# Reading a charged, grooved surface: a binder design run against a Gag-domain protein

The target is a retrotransposon Gag domain-containing protein from Culicomorpha, the insect group that includes mosquitoes. The site poses a mixed chemical problem. Acidic residues (D132, D145, E149, E152) lie close to basic ones (R99, K133, R139), with greasy or aromatic side chains (Y96, I129, V135, M144) among them. A binder has to answer each charge with its opposite while still burying enough nonpolar surface.

Target sequence: MAGQNLIGSIPEFYGSVDDWNVYQERLEQFFEVNDIAETKRVALLISVIGGESYKTLRDLCHPVLPKNKTFDELCTLLRKQYTPQVAIFRERTNFYNSRQEPHENVTQWYGRLKKLSVDCKFGENLEAILLDKFVTGLRSGQIMDRLCEENESLKLELALELAVNKECAINASS

The starting binder is a 74-residue helical miniprotein that meets this site mainly through helices 2 and 3. It is rich in arginine: R23 and R31 face E152 and D145, R47 and R50 face D132, and D39 faces R99. Between them, A27, L43 and Y46 supply smaller or less polar contacts.

Starting binder sequence: MDREEFERELAFLFRRYPLSELRRALAPFLRRVRERYGDREALRAYRAMRRAFGEESDKEAILRAILRRFRRLF

The predicted pose of the binder on its target:
Amino acid sequence: MAGQNLIGSIPEFYGSVDDWNVYQERLEQFFEVNDIAETKRVALLISVIGGESYKTLRDLCHPVLPKNKTFDELCTLLRKQYTPQVAIFRERTNFYNSRQEPHENVTQWYGRLKKLSVDCKFGENLEAILLDKFVTGLRSGQIMDRLCEENESLKLELALELAVNKECAINASS
Amino acid sequence: MDREEFERELAFLFRRYPLSELRRALAPFLRRVRERYGDREALRAYRAMRRAFGEESDKEAILRAILRRFRRLF
């Protein structure tokens, strides 16, 4: 900061709860009321944005440091990263493109699938979507076939139980 | 597989297997959908099949319900 009596304040940016477009508007008004020189905007952004958000920004700029990009470039990167629709799209894409990994057992697959779903905003449909993805993402044809034999009333809790039991049976017979 | 091949194979399975065996017979078919069209389409196909079996009790009606939903996939 310039070390003067600044008018107003600008809090840290928390991507989990803050809207980047709103934050940028407030930041630009802060520049205006405090006569922040254009050459100081990047330094001020880095100074106030907060450690977690700076770490994200640094990763987005790699191998270039954030201080070596323009203010507009940094704002564009942050807007793309934190725009709610883009974030939901990215998280849903990760979720739908996932498949059980070769070294995961079915419980580990389910656990990873739950983590992938956290920011997908599926709402009331979450359990049904988790079930459908859990089944269709299984690597073992035998386990997947076992679950597909169940009728349309199959729920996630039973699906997991049946998958674990079938996995154990396959391992015991090998 | 293209849409026409998909529909022919599905109809073939429905002719070949009694209603009580269709869920089991369709599992390998679902795996082929995943291989050809990817994970998103396999999930959509699985969901369409489950809904069709839940909505209808007659084999021909179930097949039509699955095909109706699959046309929206393509």
């Amino acid at each position: 900061m310039a070390g003067q009596n600044l008018i107003g304040s600008i809090p840290e940016f928390y991507g989990s709860v803050d809207d980047w477009n709103v934050y940028q508007e407030r930041l630009e008004q802060f520049f205006e009321v405090n006569d922040i020189a254009e050459t100081k905007r990047v330094a001020l952004l880095i100074s106030v944005i907060g450690g977690e958000s700076y770490k994200t920004l640094r990763d987005l700029c790699h191998p270039v440091l954030p201080k070596n990009k323009t203010f507009d470039e940094l704002c564009t990167l942050l807007r793309k990263q934190y725009t709610p629709q883009v974030a939901i799209f990215r998280e849903r894409t990760n979720f739908y493109n996932s498949r059980q990994e070769p070294h995961e057992n079915v419980t580990q697959w389910y656990g990873r699938l739950k983590k992938l779903s956290v920011d997908c905003k599926f709402g009331e449909n979450l359990e049904a979507i988790l079930l459908d993805k859990f089944v269709t993402g299984l690597r073992s044809g035998q386990i997947m076939d076992r679950l597909c034999e169940e009728n349309e009333s199959l729920k996630l809790e039973l699906a997991l139980e049946l998958a674990v039991n079938k996995e154990c049976a396959i391992n015991a017979s090998s | 597989m293209d849409r026409e091949e998909f529909e022919r194979e599905l109809a073939f399975l429905f002719r070949r297997y009694p209603l009580s065996e269709l869920r089991r017979a369709l599992a390998p078919f679902l795996r082929r959908v995943r291989e050809r069209y990817g994970d998103r389409e396999a999930l959509r196909a699985y969901r369409a099949m489950r809904r069709a079996f839940g909505e209808e009790s007659d084999k021909e009606a179930i097949l039509r319900a699955i095909l109706r939903r699959f046309r929206r996939l393509f």

The structures are models, and whether each change helped or hurt binding was also computed; no experiment has checked either.

## 1. R24→E, A27→F and F53→Y

This triple mutant is predicted to weaken binding greatly, so the starting design remained the baseline. In that design, the binder's R24 lay against target E149, A27 fitted against D145 and C148, and F53 only grazed E152. The mutant could not be placed reliably on the target, so its new contacts are unknown. R24→E puts a negative charge where the baseline had a positive one facing E149, and repulsion may have contributed. The three mutations cannot be separated.

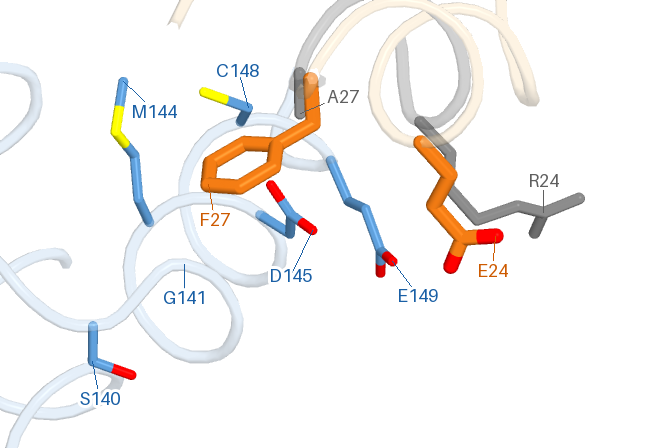
Binder mutations A27→F and R24→E laid onto the earlier design's pose, with the old side chains gray, the new ones orange and target residues including D145, C148 and E149 blue. Here and below, any dashes link polar atoms that lie close in one sampled model; the discussion ignores those that don't recur across predictions.

## 2. R31→Y, A42→I and L43→F

By the model, this mutant is more likely to bind, and all three mutations were carried into the new baseline. R31 had paired with target D145 and packed on G141 and M144. Y31 instead hydrogen-bonded to D145 and to the backbone of G141, while packing on S140 and M144. I42 filled in against T136, which A42 had only brushed, and F43 kept L43's contacts with Y96, D132 and K133 while adding I129. Larger nonpolar surfaces at 42 and 43 probably helped, although some packing by A27, L30 and Y46 was lost.

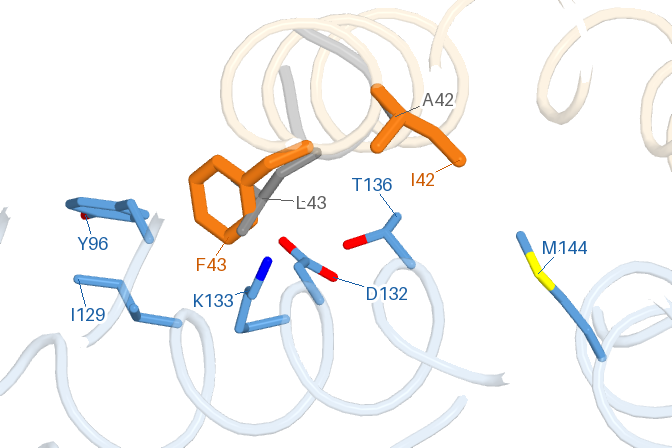
Binder mutations L43→F and A42→I, shown with target residues including Y96, I129, K133 and T136.

## 3. R23→W, A27→N and R47→E

This mutant is a poorer predicted binder than the baseline, which stayed unchanged. R23 had formed a salt bridge with target E152 and packed on N151. W23 made broader contact, touching E150, N151 and E152 and hydrogen-bonding to the backbone of C148 and E150, but it gave up the charge pairing. N27 still packed on C148. At position 47, a salt bridge with D132 became two negative charges side by side, a likely source of some of the loss. R50 also lost its hydrogen bond to the backbone of E152.

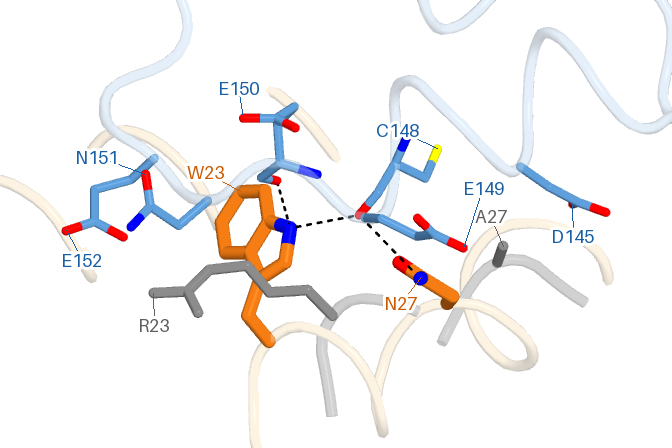
Binder mutations R23→W and A27→N, shown with target residues C148 through E152 and D145.

## 4. R40→I and F53→D

The pair is predicted to diminish binding severely, and neither mutation was kept. In the baseline, R40 lay against the ring of target Y96 and F53 packed on E152. No dependable placement emerged for the mutant, so what I40 and D53 would touch is unknown. F53→D swaps a nonpolar ring for a negative charge beside an acidic residue, which may well be unfavorable. How much R40→I added cannot be told from this pair.

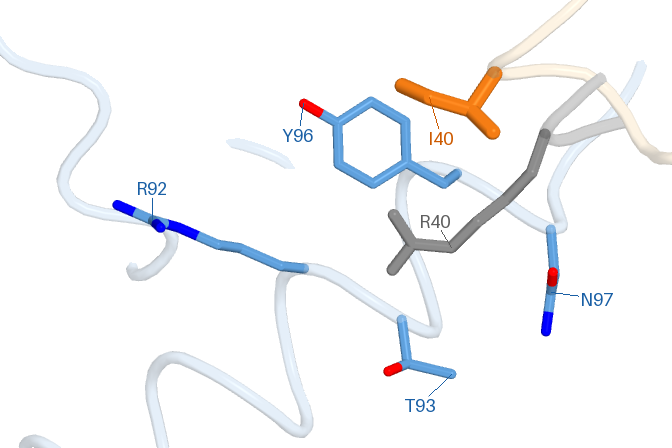
Binder mutation R40→I laid onto the earlier design's pose, near target residues R92, T93, Y96 and N97.

## 5. D58→E and I62→V

Binding is predicted to be much weaker with these two mutations, so the baseline stood. Neither D58, in a loop, nor I62, on helix 4, had a steady contact with the target. Both replacements are conservative: one keeps the negative charge and the other stays nonpolar. The mutant's position on the target was uncertain, and the contacts offer no explanation for so large a drop.

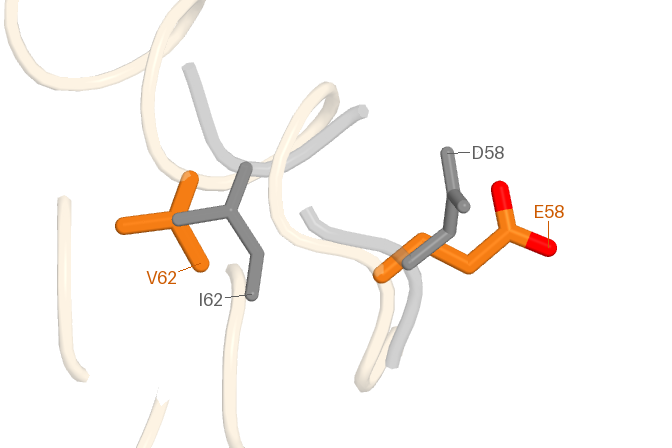
Binder mutations D58→E and I62→V laid onto the earlier design's pose, with no target residue close enough to be drawn.

## 6. E5→D and Y37→R

This mutant is predicted to strengthen binding, and both mutations joined the baseline. Residue 5 sits on helix 1 and residue 37 on helix 2, and neither touched the target before or after the change. E5→D preserves the charge, whereas Y37→R replaces an aromatic side chain with a positive one. The only contact gained was A27 packing on target D145. That is too little to explain the improvement, and the pair does not show which mutation mattered.

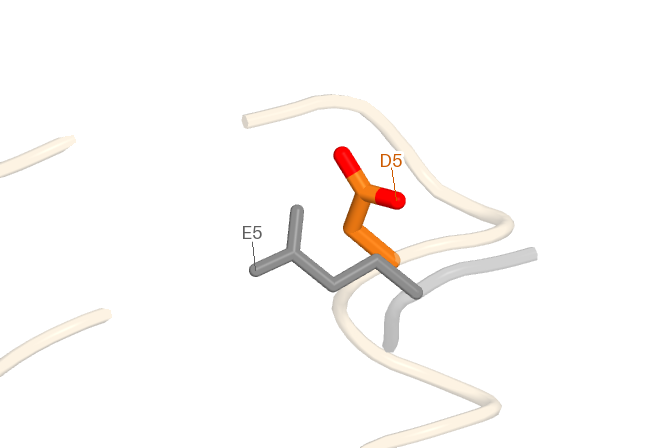
Binder mutation E5→D, with no target residue close enough to be drawn.

## 7. Y46→N and R50→M

The model rates this mutant far less likely to bind, and the baseline was retained. Y46 had packed on target D132, V135 and T136. R50 had paired with D132 and hydrogen-bonded to the backbone of E152 and L154. The mutant had no trustworthy bound arrangement. Methionine cannot replace arginine's charge, and asparagine offers less nonpolar surface than tyrosine, so both mutations plausibly cost something. Their shares remain unknown.

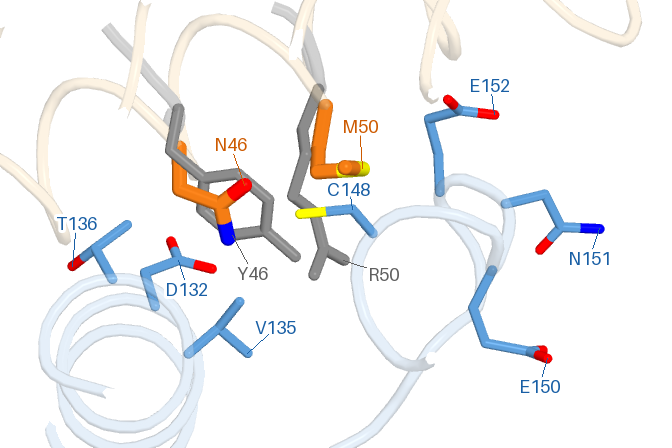
Binder mutations R50→M and Y46→N laid onto the earlier design's pose, near target residues including D132, V135, T136 and E152.

## 8. R23→K, A27→Y and F43→W

This is a much poorer predicted binder, and none of its mutations was adopted. The baseline's R23 paired with target E152 and packed on E149 and N151; A27 sat against D145 and C148; F43 packed on Y96, I129, D132 and K133. The model did not settle on a pose for the mutant. R23→K keeps the positive charge, so loss of charge cannot be the reason there. The larger side chains at 27 and 43 may have fitted poorly, but the combination leaves that open.

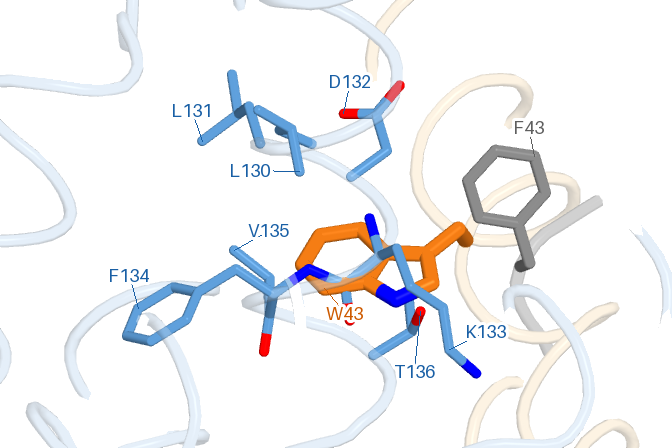
Binder mutation F43→W laid onto the earlier design's pose, near target residues including D132, K133 and T136.

## 9. R23→H, A27→M and R50→K

These mutations together are predicted to weaken binding, and the baseline did not change. H23 only skimmed target residues C148 to N151, losing R23's salt bridge with E152. M27 kept the contacts with D145 and C148 and added M144. K50 preserved the salt bridge with D132 and packed on E152, but lost R50's hydrogen bonds to the backbone of E152 and L154. The lost polar contacts at 23 and 50 probably outweighed the extra packing at 27.

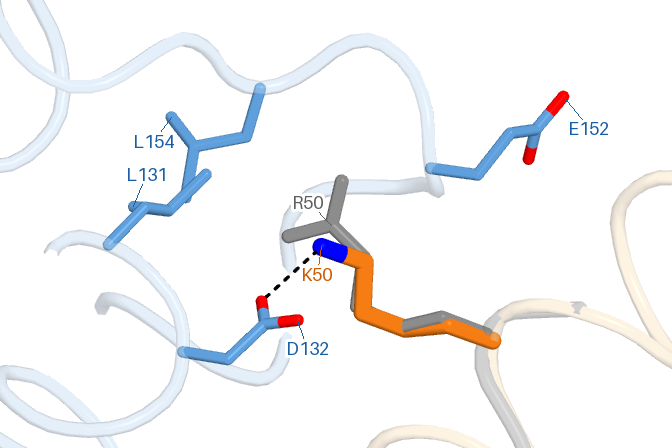
Binder mutation R50→K, shown with target residues L131, D132, E152 and L154.

## 10. Y31→R and Y46→I

A large loss of binding is predicted for this mutant, so Y31 and Y46 stayed in the baseline. Y31 had hydrogen-bonded to target D145 and the backbone of G141 while packing on S140 and M144. Y46 had packed on D132, V135 and T136. The mutant's pose was too uncertain to read. Isoleucine is nonpolar but lacks an aromatic ring, which may matter at 46. The pair cannot show whether restoring arginine at 31 was harmful by itself.

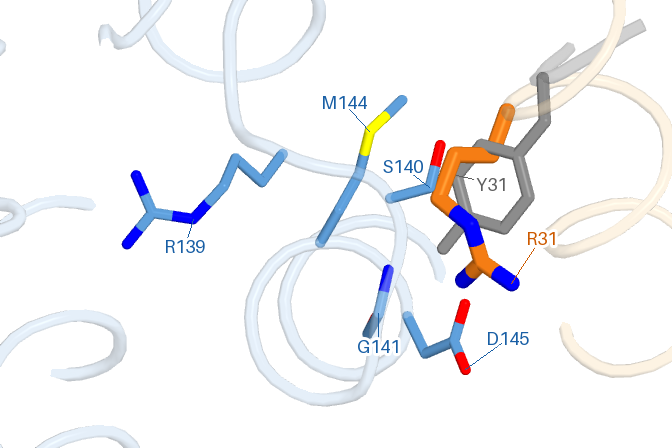
Binder mutation Y31→R laid onto the earlier design's pose, near target residues R139, S140, G141, M144 and D145.

## 11. D39→A and Y46→F

By the model, this mutant is far less likely to bind than the baseline, which was kept. D39 had formed a salt bridge with target R99 and packed on N97; alanine has no charge to offer R99. Y46→F keeps the aromatic ring but removes the hydroxyl. With no reliable pose, the new contacts cannot be described. Losing the pairing with R99 is a reasonable suspect, though the change at 46 may also have contributed.

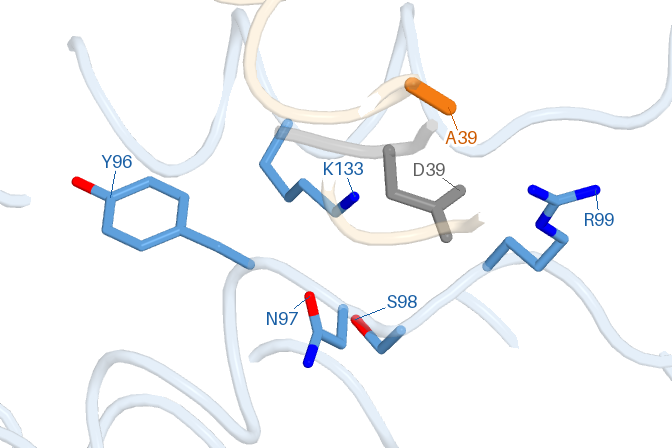
Binder mutation D39→A laid onto the earlier design's pose, near target residues including Y96, N97 and R99.

## 12. A27→G, Y31→R and D39→G

This triple mutant is predicted to diminish binding greatly, and the baseline survived intact. Here the pose was clear enough to read. G27 merely grazed target M144, D145 and C148. R31 regained a salt bridge with D145 and packed on G141 and M144, yet that did not rescue the mutant. G39 lost the salt bridge with R99, and R24 lost its own with E149. Fewer charge pairs and thinner packing at 27 probably explain part of the drop, despite new contacts from R23, P28 and L30.

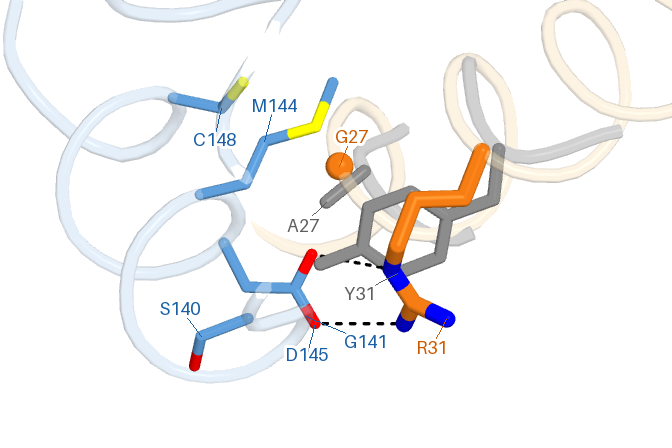
Binder mutations Y31→R and A27→G, shown with target residues S140, G141, M144, D145 and C148.

## 13. Y46→M and R50→T

The two mutations are predicted to weaken binding by a wide margin, and the baseline remained in place. Y46's packing on target D132, V135 and T136 was at stake, as were R50's salt bridge with D132 and its hydrogen bonds to the backbone of E152 and L154. No firm pose was found for the mutant. Threonine is short and uncharged, so it cannot supply R50's charge pairing, a likely part of the loss. Methionine's separate effect is unresolved.

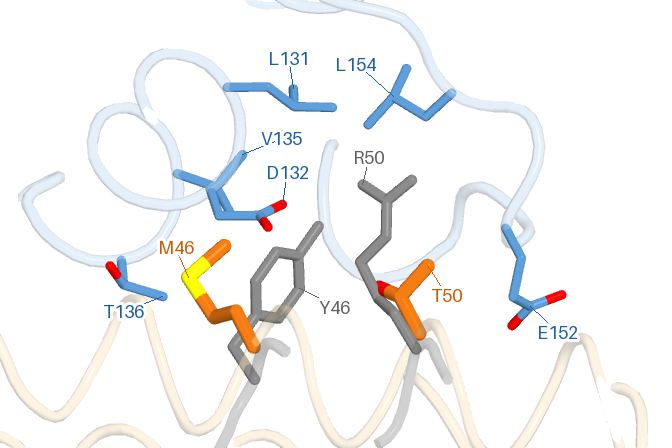
Binder mutations R50→T and Y46→M laid onto the earlier design's pose, near target residues including D132, V135, E152 and L154.

## 14. R23→K and R34→L

This mutant is a far poorer predicted binder, so both arginines were retained. R34 had hydrogen-bonded to target S140 and to the backbone of T136 and L138, and had packed on R99 despite the like charge. Leucine removes that repulsion but cannot form those hydrogen bonds, which may be the greater cost. R23→K again kept a positive charge near E152. The mutant's placement was unreliable, so the two effects stay entangled.

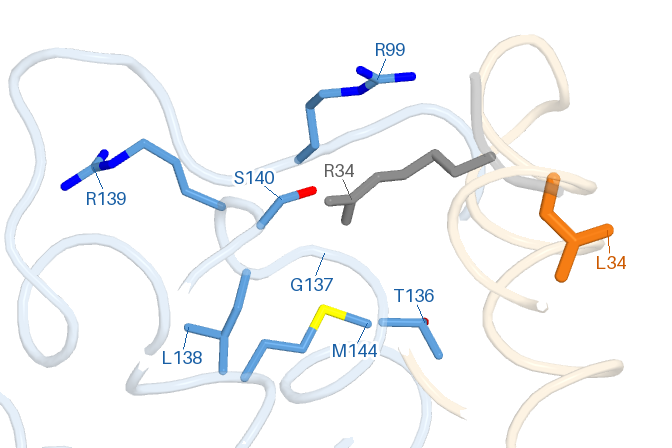
Binder mutation R34→L laid onto the earlier design's pose, near target residues including R99, T136, L138 and S140.

## 15. R34→Y and R50→S

Binding is predicted to fall sharply in this mutant, and the baseline was left alone. Both arginines had hydrogen-bonded to the target's backbone: R34 at T136 and L138, R50 at E152 and L154. R50 had also paired with D132. Serine is too small and uncharged to replace that pairing, which probably hurt. Tyrosine at 34 can still hydrogen-bond, but without a confident pose there is no sign of whether it did.

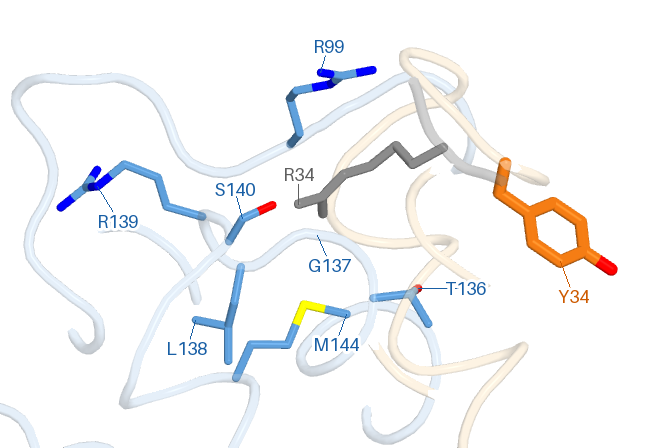
Binder mutation R34→Y laid onto the earlier design's pose, near target residues including R99, T136, L138 and S140.

## 16. A27→F and F43→Y

The model predicts much weaker binding for this pair, and neither mutation was carried forward. Its pose was readable. Y43 kept every packing contact F43 had made, with target Y96, I129, D132 and K133. F27 packed on D145 and C148 and reached E149. Meanwhile, R23 and R24 lost their packing on E149, and R47 lost its salt bridge with D132. The bulk of F27 may have displaced its arginine neighbors, so more contact at one position need not mean a better interface.

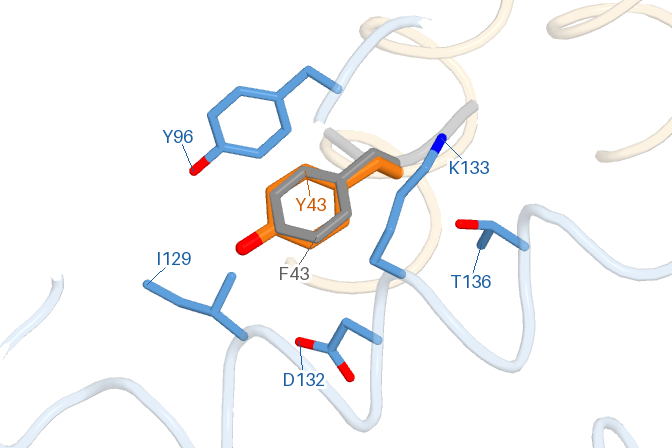
Binder mutation F43→Y, shown with target residues Y96, I129, D132, K133 and T136.

## 17. R34→K and Y46→T

This mutant is predicted to bind far less well than the baseline, which again held. R34→K preserves the positive charge, while Y46→T replaces a large aromatic side chain with a small one. Much of the packing on target D132, V135 and T136 would be hard for threonine to reproduce, a plausible cause of loss. Whether K34 kept any of R34's hydrogen bonds is unknown, because the mutant had no dependable pose.

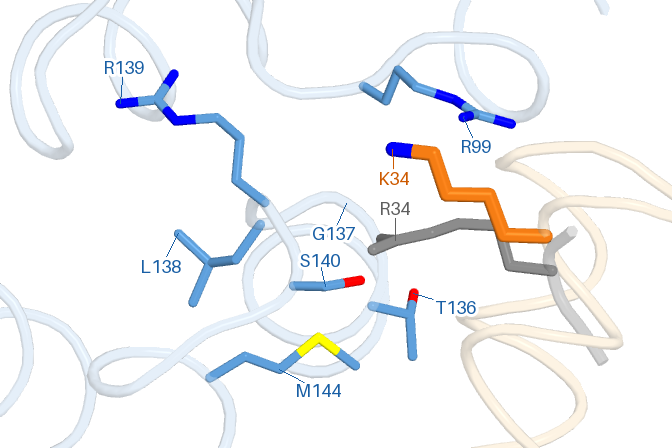
Binder mutation R34→K laid onto the earlier design's pose, near target residues including R99, T136, L138 and S140.

## 18. Y31→R, R34→E and F43→R

These three mutations are predicted to weaken binding drastically, and the baseline was not replaced. F43→R puts a positive charge where a nonpolar ring had packed on target Y96, I129, D132 and K133; nearby K133 may make that costly. R34→E reverses the charge near R99, which could in principle attract, yet the mutant as a whole fared badly. Its pose was not reliable enough to say what the new side chains touched.

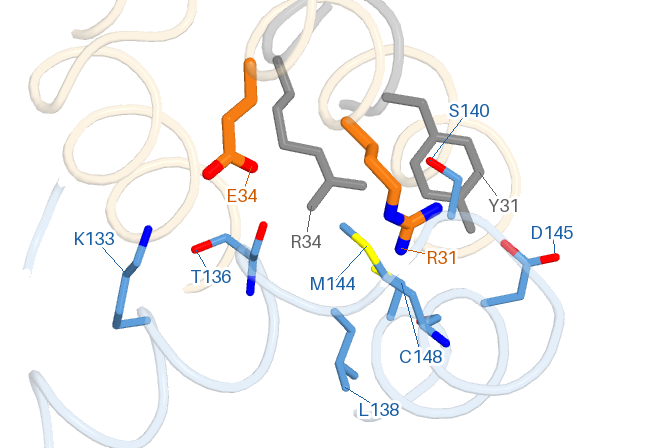
Binder mutations R34→E and Y31→R laid onto the earlier design's pose, near target residues including T136, L138, S140 and D145.

## The design that came out ahead

The best design overall was the E5→D, Y37→R mutant, which also carries R31→Y, A42→I and L43→F. It is predicted to bind far better than the starting design.

Final binder sequence: MDREDFERELAFLFRRYPLSELRRALAPFLYRVRERRGDREIFRAYRAMRRAFGEESDKEAILRAILRRFRRLF

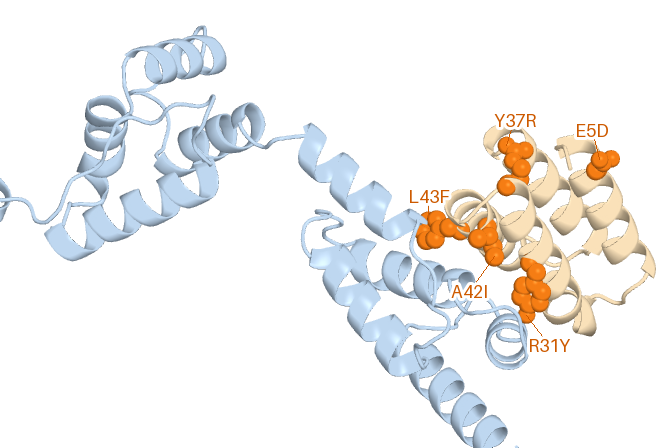
The whole final complex, with the target in pale blue, the binder in pale orange and the side chains that differ from the start as orange spheres.

## What this target wants from a binder

The predictions favor a frame of charged and polar contacts around a compact nonpolar center. On the binder, R23, R24, R47 and R50 answer target E152, E149 and D132, while D39 answers R99. Arginine looks safest at 23 and 50: every replacement tried there came in a losing mutant, including lysine, which keeps the charge. R34 also seems worth keeping for its hydrogen bonds around T136, L138 and S140, since leucine, tyrosine, lysine and glutamate all appeared in losing mutants.

In the center, the model favors phenylalanine at 43, against Y96 and I129, and isoleucine at 42, against T136. Tyrosine suits 46, where even phenylalanine was part of a losing pair, and tyrosine at 31 serves both D145 and the G141 backbone. Position 27 calls for a small side chain: alanine outlasted glycine as well as larger residues.

The patterns to avoid are acidic side chains facing D132, E149 or E152, the loss of D39's charge, and added bulk at 27. These lessons are tentative, because every mutant combined at least two mutations. Positions 5, 37, 58 and 62 add a further caution: changes away from the interface coincided with sizeable predicted effects that the contacts do not explain.